The starting design is a 93-residue minibinder that lays its first and fourth helices against a helical face of its target, 50S ribosomal protein L29 from Bacillaceae.

Target: MCKVASDLKNGLNLSEQTMDDLKARYHVLMKELKTAREAFQFERTSSVKMEMVYIIEELKNRKVKKEEQS

Starting design: MSVIEWLIDKAIELLIAVQETDDKDEIVATFRARMKQIIERLEKELGRKFHGLPDEAEDAAARLARMKDVDDIREYIFDVLEEFVDNVEKQES

This is the structural model for those sequences.
């Protein structure tokens, strides 16, 4: 179990954000990723991609929970 | 909602869909079908053709079909979609 990934997820408070907020954050992160790649900031690129992955996982988990409740 | 915001929404929906299964063939088929629909809708809404984009999407799908690791496939799709959105955004600026 990766403690660093768990700490990052807790710091993002993804469960408390609306679906629209998460999608908007994802869009912002795509622009950040473009900027970091153009500046050759590979460590920042990694960090931004990780946060984007967490957003996608949260949105997927909400879709699964909704289907279980139907 | 702007065309780019719509495109971001569709990219997110595709990324969710490919995470819902571990079946490589289903992931590749989903990518092919949704990219075709996205490109067709973009061309209709913008009233113009995006030369090269349909061929680039099919080339990506062909590469995905040759990959074996589902996690690598999902990461490649992530990178392809980011570049695709960037390319559309540049052409609209």
């Amino acid at each position: 179990m990766c403690k660093v990934a768990s700490d990052l997820k807790n710091g993002l408070n993804l469960s408390e954000q609306t679906m629209d907020d998460l999608k908007a954050r994802y869009h912002v992160l795509m622009k950040e990723l473009k900027t970091a790649r153009e500046a050759f900031q590979f460590e920042r690129t990694s960090s931004v991609k990780m946060e984007m992955v967490y957003i996608i996982e949260e949105l997927k988990n909400r879709k699964v929970k909704k289907e279980e409740q139907s | 909602m702007s065309v780019i915001e719509w495109l971001i929404d569709k990219a997110i929906e595709l990324l969710i869909a490919v995470q819902e299964t571990d079946d490589k063939d289903e992931i590749v088929a989903t990518f092919r079908a949704r990219m075709k629909q996205i490109i067709e809708r973009l061309e209709k809404e913008l009233g113009r053709k995006f030369h090269g984009l349909p061929d680039e999407a099919e080339d990506a799908a062909a590469r995905l079909a040759r990959m074996k690791d589902v996690d690598d496939i999902r990461e490649y799709i992530f990178d392809v979609l980011e570049e695709f959105v960037d390319n559309v955004e540049k052409q609209e600026s």

On binder helix 1, Ile8, Ile12, Leu15 and Ile16 meet a strip of the target that includes Tyr26, Met30, Ile56 and Leu59. Helix 4 sets Phe78 against target Leu33, Lys49 and Met52, while its acidic residues pair with target Lys34, Arg37 and Lys49. All structures and outcomes here are computed, and none has been checked by experiment.

## Round 1

Q: What does p.Val85Ala do on helix 4?

A: Predicted binding stays about the same. The smaller alanine nearly loses valine's contact with target Met30, while binder Glu89 gains a salt bridge to target Lys31. The starting design remains the running best.

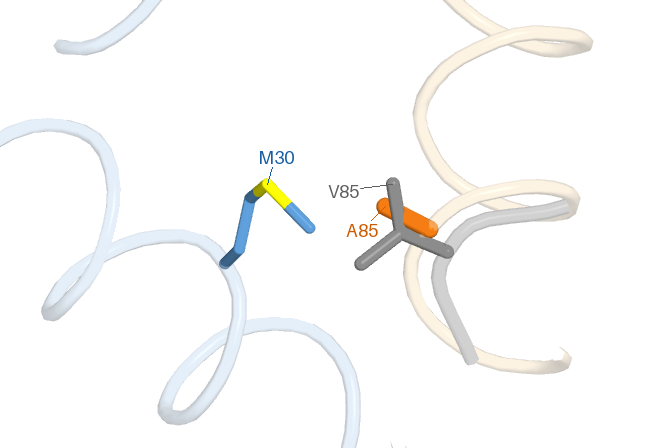
The p.Val85Ala change beside target Met30, with the old side chain gray, the new one orange and target residues blue. Here and below, any dashes link polar atoms that lie close in one sampled model; a bond that most other predictions lack is treated as absent in the text.

## Round 2

Q: How does p.Ile12Phe fare on helix 1?

A: It is predicted to bind worse. Ile12 nestles among target Lys23, Tyr26 and Ile56, and with phenylalanine there the binder cannot be placed reliably. The ring may be too bulky for that space.

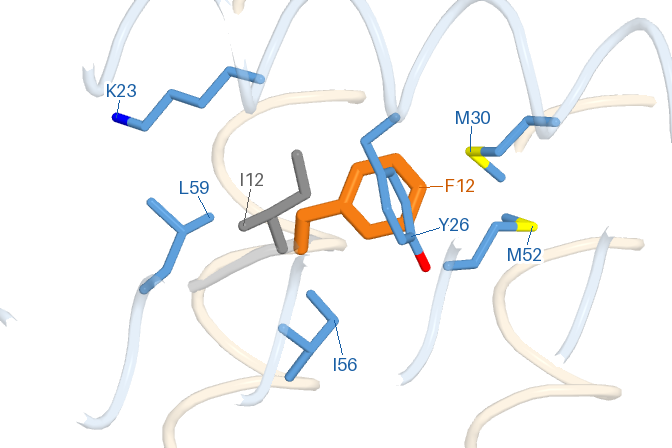
The p.Ile12Phe variant laid onto the earlier pose, near target Lys23, Tyr26 and Ile56.

## Round 3

Q: What follows from p.Gln19Gly, late in helix 1?

A: Predicted binding is worse. Gln19 makes a hydrogen bond involving backbone with target Lys60, whereas the glycine variant has no dependable placement. Glycine's flexibility may loosen this end of the helix.

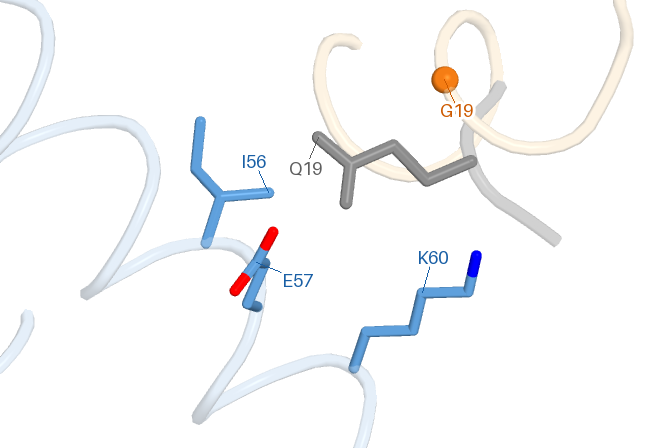
The p.Gln19Gly change with target Ile56, Glu57 and Lys60.

## Round 4

Q: What happens with p.Ile8Asn on helix 1?

A: The prediction hardly moves. Isoleucine touches target His27 and Met30, and the polar asparagine keeps only His27. Binder Glu89 again pairs with target Lys31, perhaps offsetting the loss. The change is not kept.

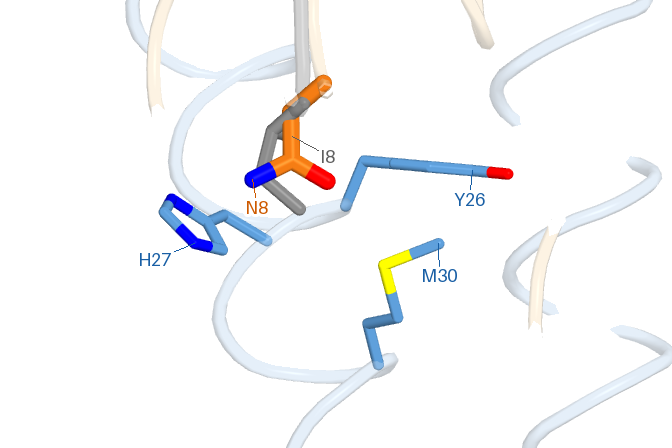
The p.Ile8Asn change with target Tyr26, His27 and Met30.

## Round 5

Q: And p.Asp86Ser on helix 4?

A: Expected binding is essentially unchanged. Serine gives up aspartate's salt bridge and only grazes target Lys34, while binder Glu89 once more pairs with target Lys31. The Lys34 bridge seems dispensable here, and the running best stands.

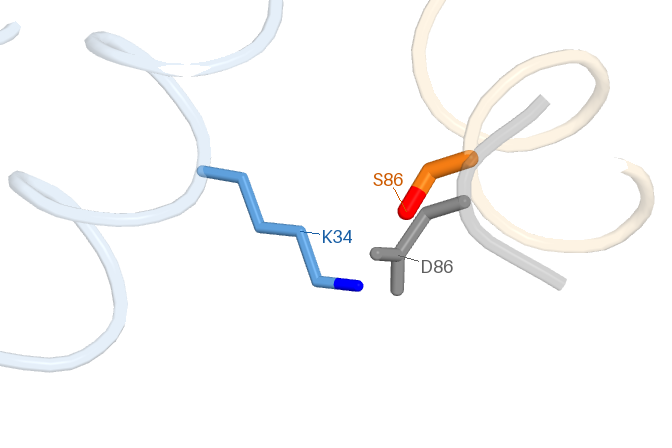
The p.Asp86Ser change beside target Lys34.

## Round 6

Q: How does p.Asp9Phe + p.Leu15Ala + p.Val85Ile turn out?

A: The combination is predicted to bind worse. Beforehand, Asp9 brushes target Lys23, Leu15 rests on target Ile56 and Val85 on target Met30. Afterward the binder's position is uncertain, and no single change can be blamed.

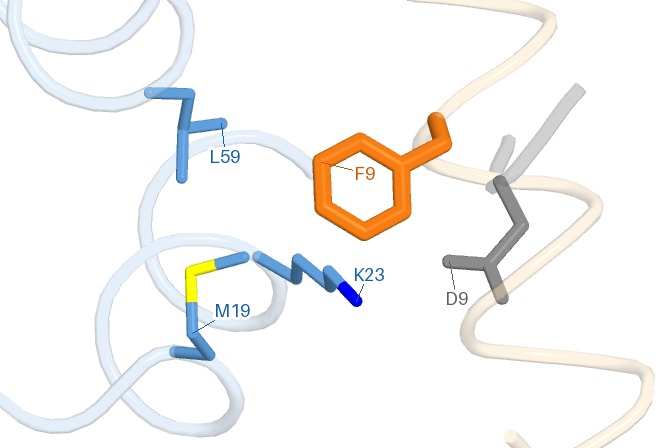
The p.Asp9Phe change with target Met19, Lys23 and Leu59.

## Round 7

Q: What comes of p.Glu89Lys, late in helix 4?

A: The model predicts worse binding, with no trustworthy arrangement of the complex. Glu89 only skims target Lys31 in the running best, but a lysine here would bring two positive charges together, so repulsion is a plausible cause.

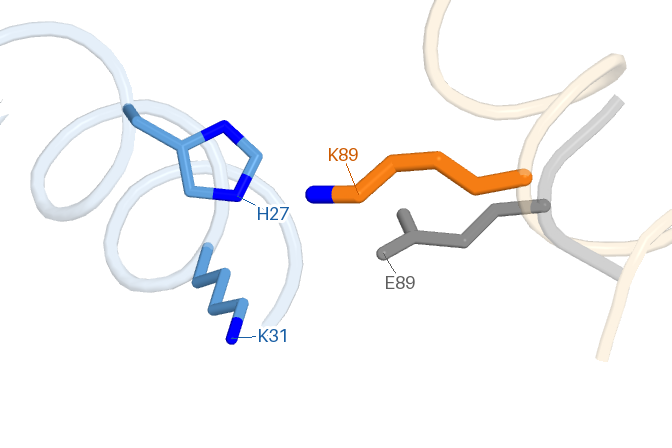
The p.Glu89Lys change with target His27 and Lys31.

## Round 8

Q: What is the effect of p.Ile16Pro on helix 1?

A: This variant is expected to bind worse. Ile16 lies against target Leu59 and Lys60, while the proline version finds no clear seat. Proline lacks the backbone hydrogen a helix needs, so it probably distorts the helix too.

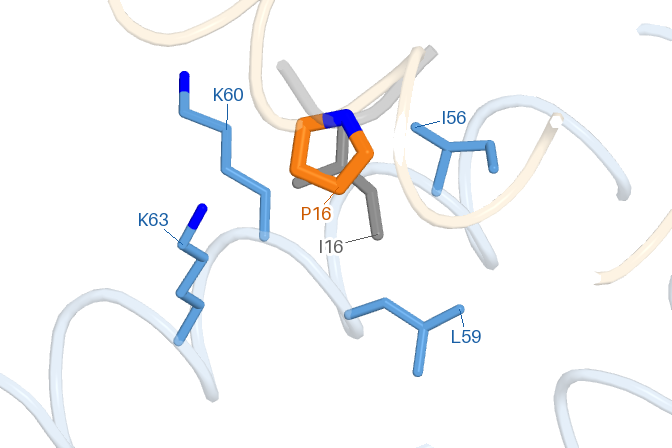
The p.Ile16Pro variant laid onto the earlier pose, near target Leu59 and Lys60.

## Round 9

Q: How does p.Leu15Gln fare on helix 1?

A: It is predicted to bind far better and becomes the running best. Glutamine keeps leucine's contact with target Ile56 and adds a hydrogen bond to target Tyr26. Its carbon stem and polar tip plausibly suit a spot between a greasy side chain and a tyrosine.

Other contacts shift too. Binder Ile12 reaches target Leu59, binder Glu75 settles against target Lys49, and binder Phe78 trades target Leu33 for Val53. The salt bridge from binder Glu20 to target Lys63 is lost.

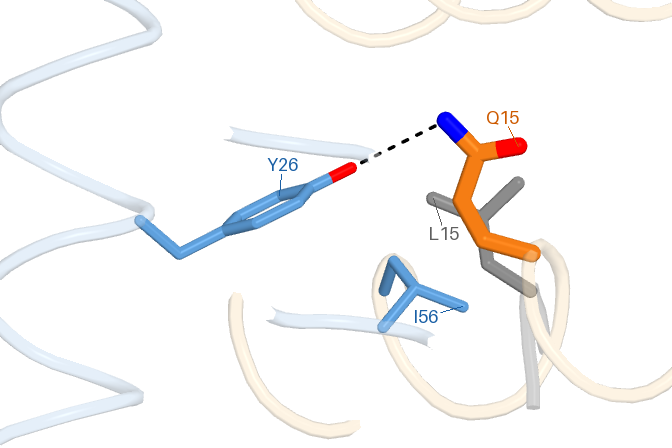
The p.Leu15Gln change with target Tyr26 and Ile56.

## Round 10

Q: What does p.Phe78Asp + p.Glu89Met + p.Lys90Val do on helix 4?

A: Predicted binding is far worse. In the running best, Phe78 covers target Lys49, Met52 and Val53, Glu89 bonds with target His27 and Lys31, and Lys90 sits near the like-charged target Lys34. The variant cannot be positioned with confidence. A charge on a greasy patch and the loss of Glu89's bonds are both suspects.

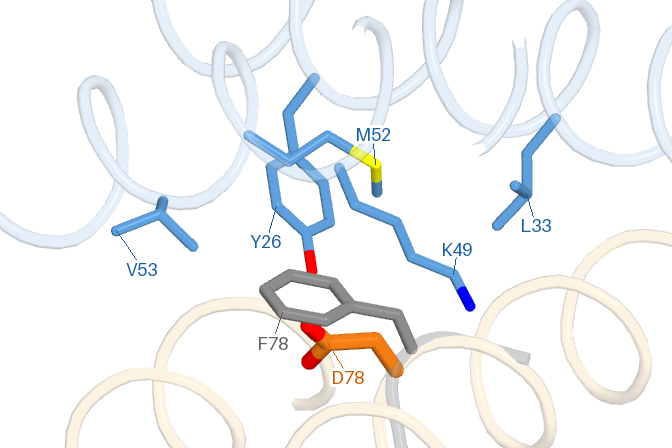
The p.Phe78Asp change, with the variant laid onto the earlier pose, near target Lys49, Met52 and Val53.

## Round 11

Q: What about p.Gln15Met on helix 1?

A: Methionine is predicted to bind worse. It still touches target Ile56 but loses the hydrogen bond to target Tyr26, and binder Phe78 returns from target Val53 to Leu33. Since leucine also trails glutamine, the polar tip probably matters, and Gln15 stays.

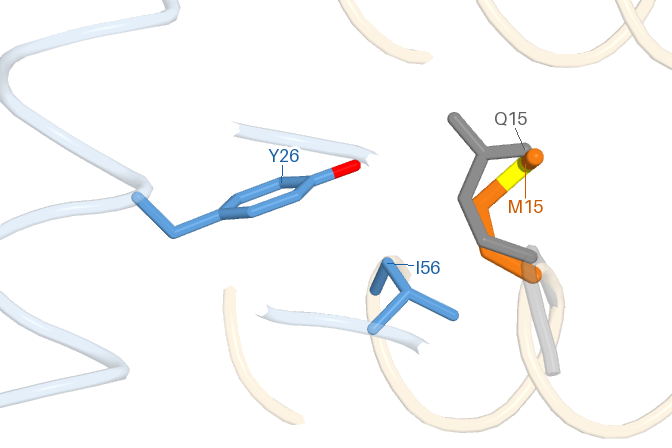
The p.Gln15Met change with target Tyr26 and Ile56.

## Round 12

Q: How does p.Glu89Arg turn out on helix 4?

A: The prediction is for far worse binding. Glutamate's hydrogen bond to target His27 and salt bridge to target Lys31 give way to a faint touch on His27. Helix 1 gains some contacts and loses others. Together with the lysine result, this suggests that positive charge is unwelcome here.

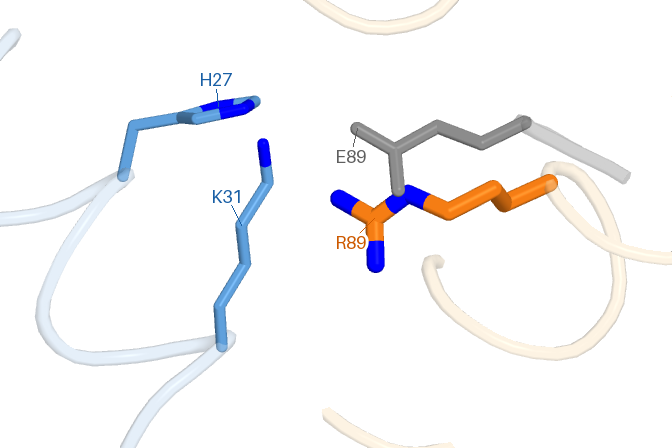
The p.Glu89Arg change with target His27 and Lys31.

## Round 13

Q: What follows from p.Phe78Leu + p.Glu82Lys + p.Glu83Trp on helix 4?

A: This design is expected to bind far worse. Leu78 touches target Leu33 and Met52 but lets go of Lys49 and Val53. Lys82 still lies against target Met30 and Lys34, while Trp83 makes no lasting contact. Both replaced glutamates lose their salt bridges to target Arg37, and binder Asp79 loses its bridge to target Lys49. Stripping acids from this basic surface may be costly, though no change is isolated.

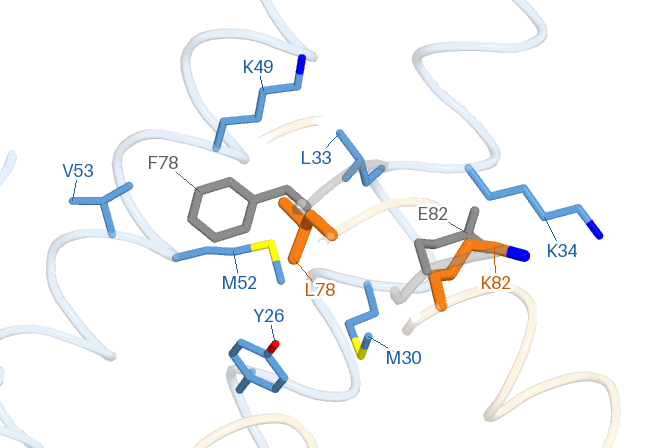
The p.Phe78Leu and p.Glu82Lys changes near target Met30, Leu33, Lys34 and Met52.

## Round 14

Q: What comes of p.Gln19Lys + p.Leu64Met + p.Glu83Met?

A: The trio is predicted to bind better, and all three changes enter the running best. Gln19 has only glancing contacts by now, whereas Lys19 forms a salt bridge with target Glu57 and a hydrogen bond involving backbone with target Lys60. Position 64, on helix 3, stays clear of the target, and Met83 gives up a salt bridge to target Arg37. Binder Gln15 also lies more fully against target Tyr26. The new charge pair is a likely contributor, but it is not tested alone.

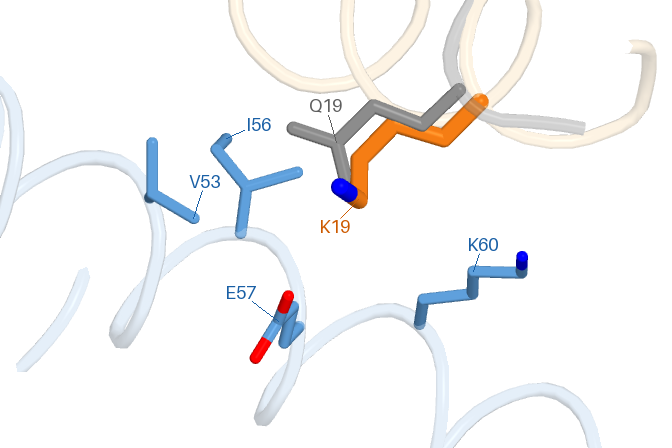
The p.Gln19Lys change with target Glu57 and Lys60.

## Round 15

Q: What does p.Glu75Trp do on helix 4?

A: Predicted binding holds roughly level, so the change is not kept. Tryptophan replaces a salt bridge to target Lys49 with broad contact across target Ser46, Lys49 and Met50, plus a hydrogen bond involving backbone with Lys49. Meanwhile binder Gln15 loses its hold on target Tyr26, so gains and losses may cancel.

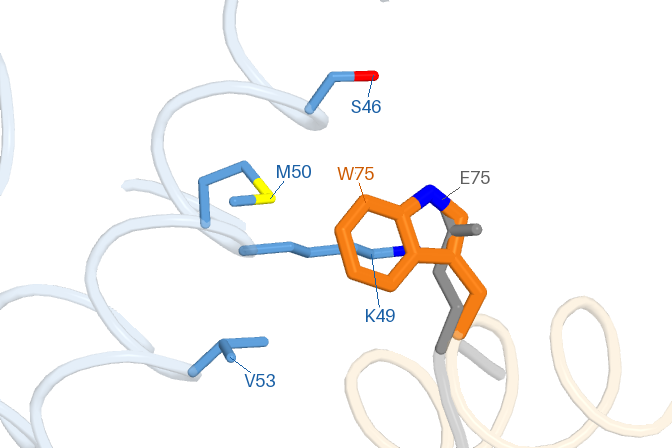
The p.Glu75Trp change with target Ser46, Lys49 and Met50.

## Round 16

Q: How does p.Phe78Val fare on helix 4?

A: It makes little difference to the prediction, and the running best stands. Valine keeps target Lys49 and Met52 but loses Val53, while binder Glu82 picks up target Leu33. A smaller hydrophobic side chain apparently suffices.

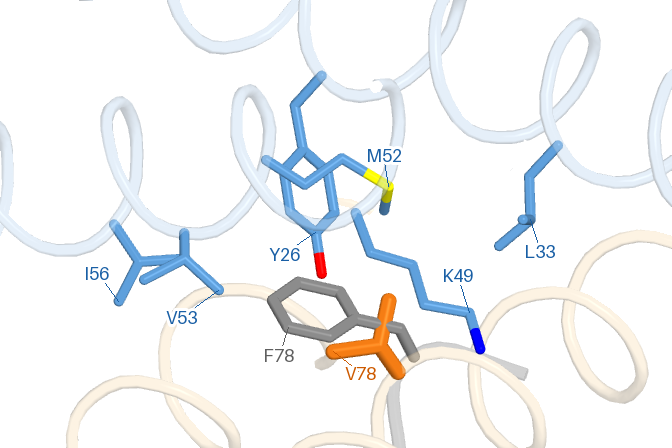
The p.Phe78Val change with target Lys49, Met52 and Val53.

## Round 17

Q: What happens with p.Lys19Ala + p.Glu75Trp + p.Glu82Ala?

A: Binding is predicted to be worse. Ala19 loses the bonds to target Glu57 and Lys60, and Ala82 touches target Met30 and Leu33 but cannot pair with Arg37. Trp75 sits as in round 15, and binder Gln15 again parts from target Tyr26. Because the tryptophan is neutral alone, suspicion falls on one or both alanines.

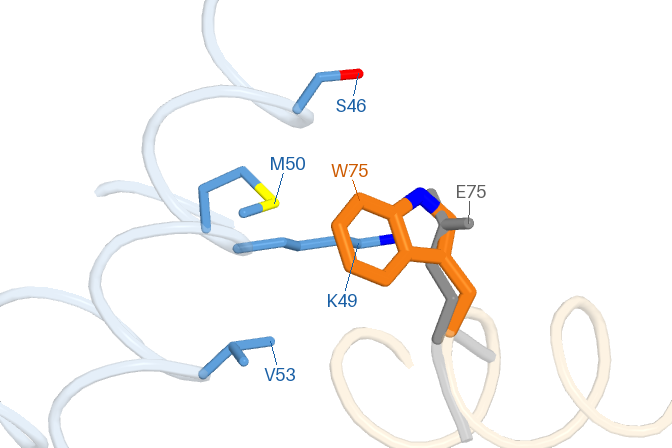
The p.Glu75Trp change within this combination, near target Ser46, Lys49 and Met50.

## Round 18

Q: How does p.Ala11His + p.Glu75Lys + p.Glu82Ser turn out?

A: The result is far worse predicted binding. His11, on helix 1, makes only slight contact, much like alanine. Lys75 cannot form glutamate's salt bridge with target Lys49. Ser82 hydrogen-bonds to the backbone of target Met30 and touches Leu33, but loses the bridge to Arg37. Binder Gln15 and Glu89 also lose their hydrogen bonds to target Tyr26 and His27. Poorer charge matching may contribute, though the changes cannot be separated.

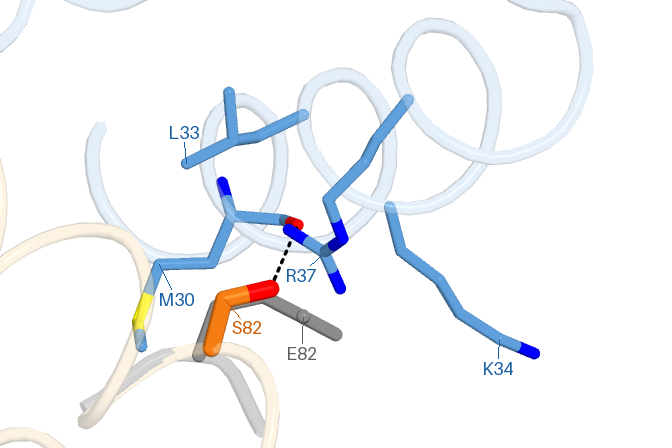
The p.Glu82Ser change with target Met30, Leu33, Lys34 and Arg37.

## What the predictions favor

The best design is that of round 14, carrying p.Leu15Gln + p.Gln19Lys + p.Leu64Met + p.Glu83Met. It is predicted to bind far better than the start, with a confidently modelled interface.

Final design: MSVIEWLIDKAIELQIAVKETDDKDEIVATFRARMKQIIERLEKELGRKFHGLPDEAEDAAARMARMKDVDDIREYIFDVLEMFVDNVEKQES

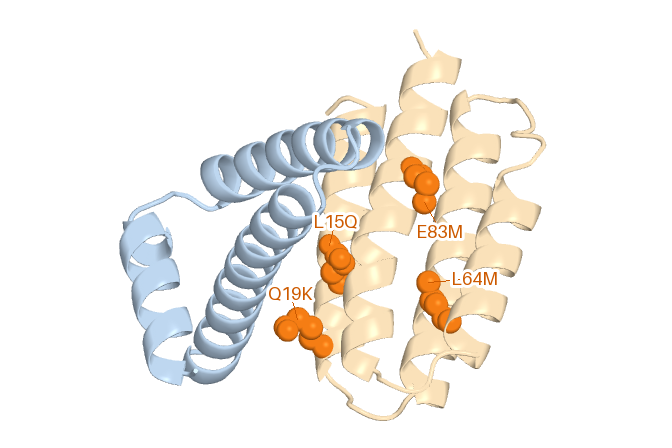
The final complex, with the target pale blue, the binder pale orange and side chains that differ from the start as orange spheres.

On binder helix 1, the predictions favor keeping Ile12 and Ile16 against the target surface around Ile56 and Leu59. They prefer glutamine at 15, where it can hydrogen-bond to target Tyr26, over leucine or methionine. Lysine at 19, facing target Glu57, looks helpful, though the evidence comes from combined changes.

On helix 4, they favor a hydrophobic side chain at 78, either phenylalanine or valine, with acids facing the target's positive charges. Glu89 beside target Lys31 has the clearest support. Glu82 beside target Arg37 also seems worth keeping, since every design replacing it fares worse, although always with other changes. Binder positions 8, 75, 85 and 86 each tolerate the substitution tried alone there.

The predictions argue against phenylalanine at 12, proline at 16, glycine at 19, and lysine or arginine at 89.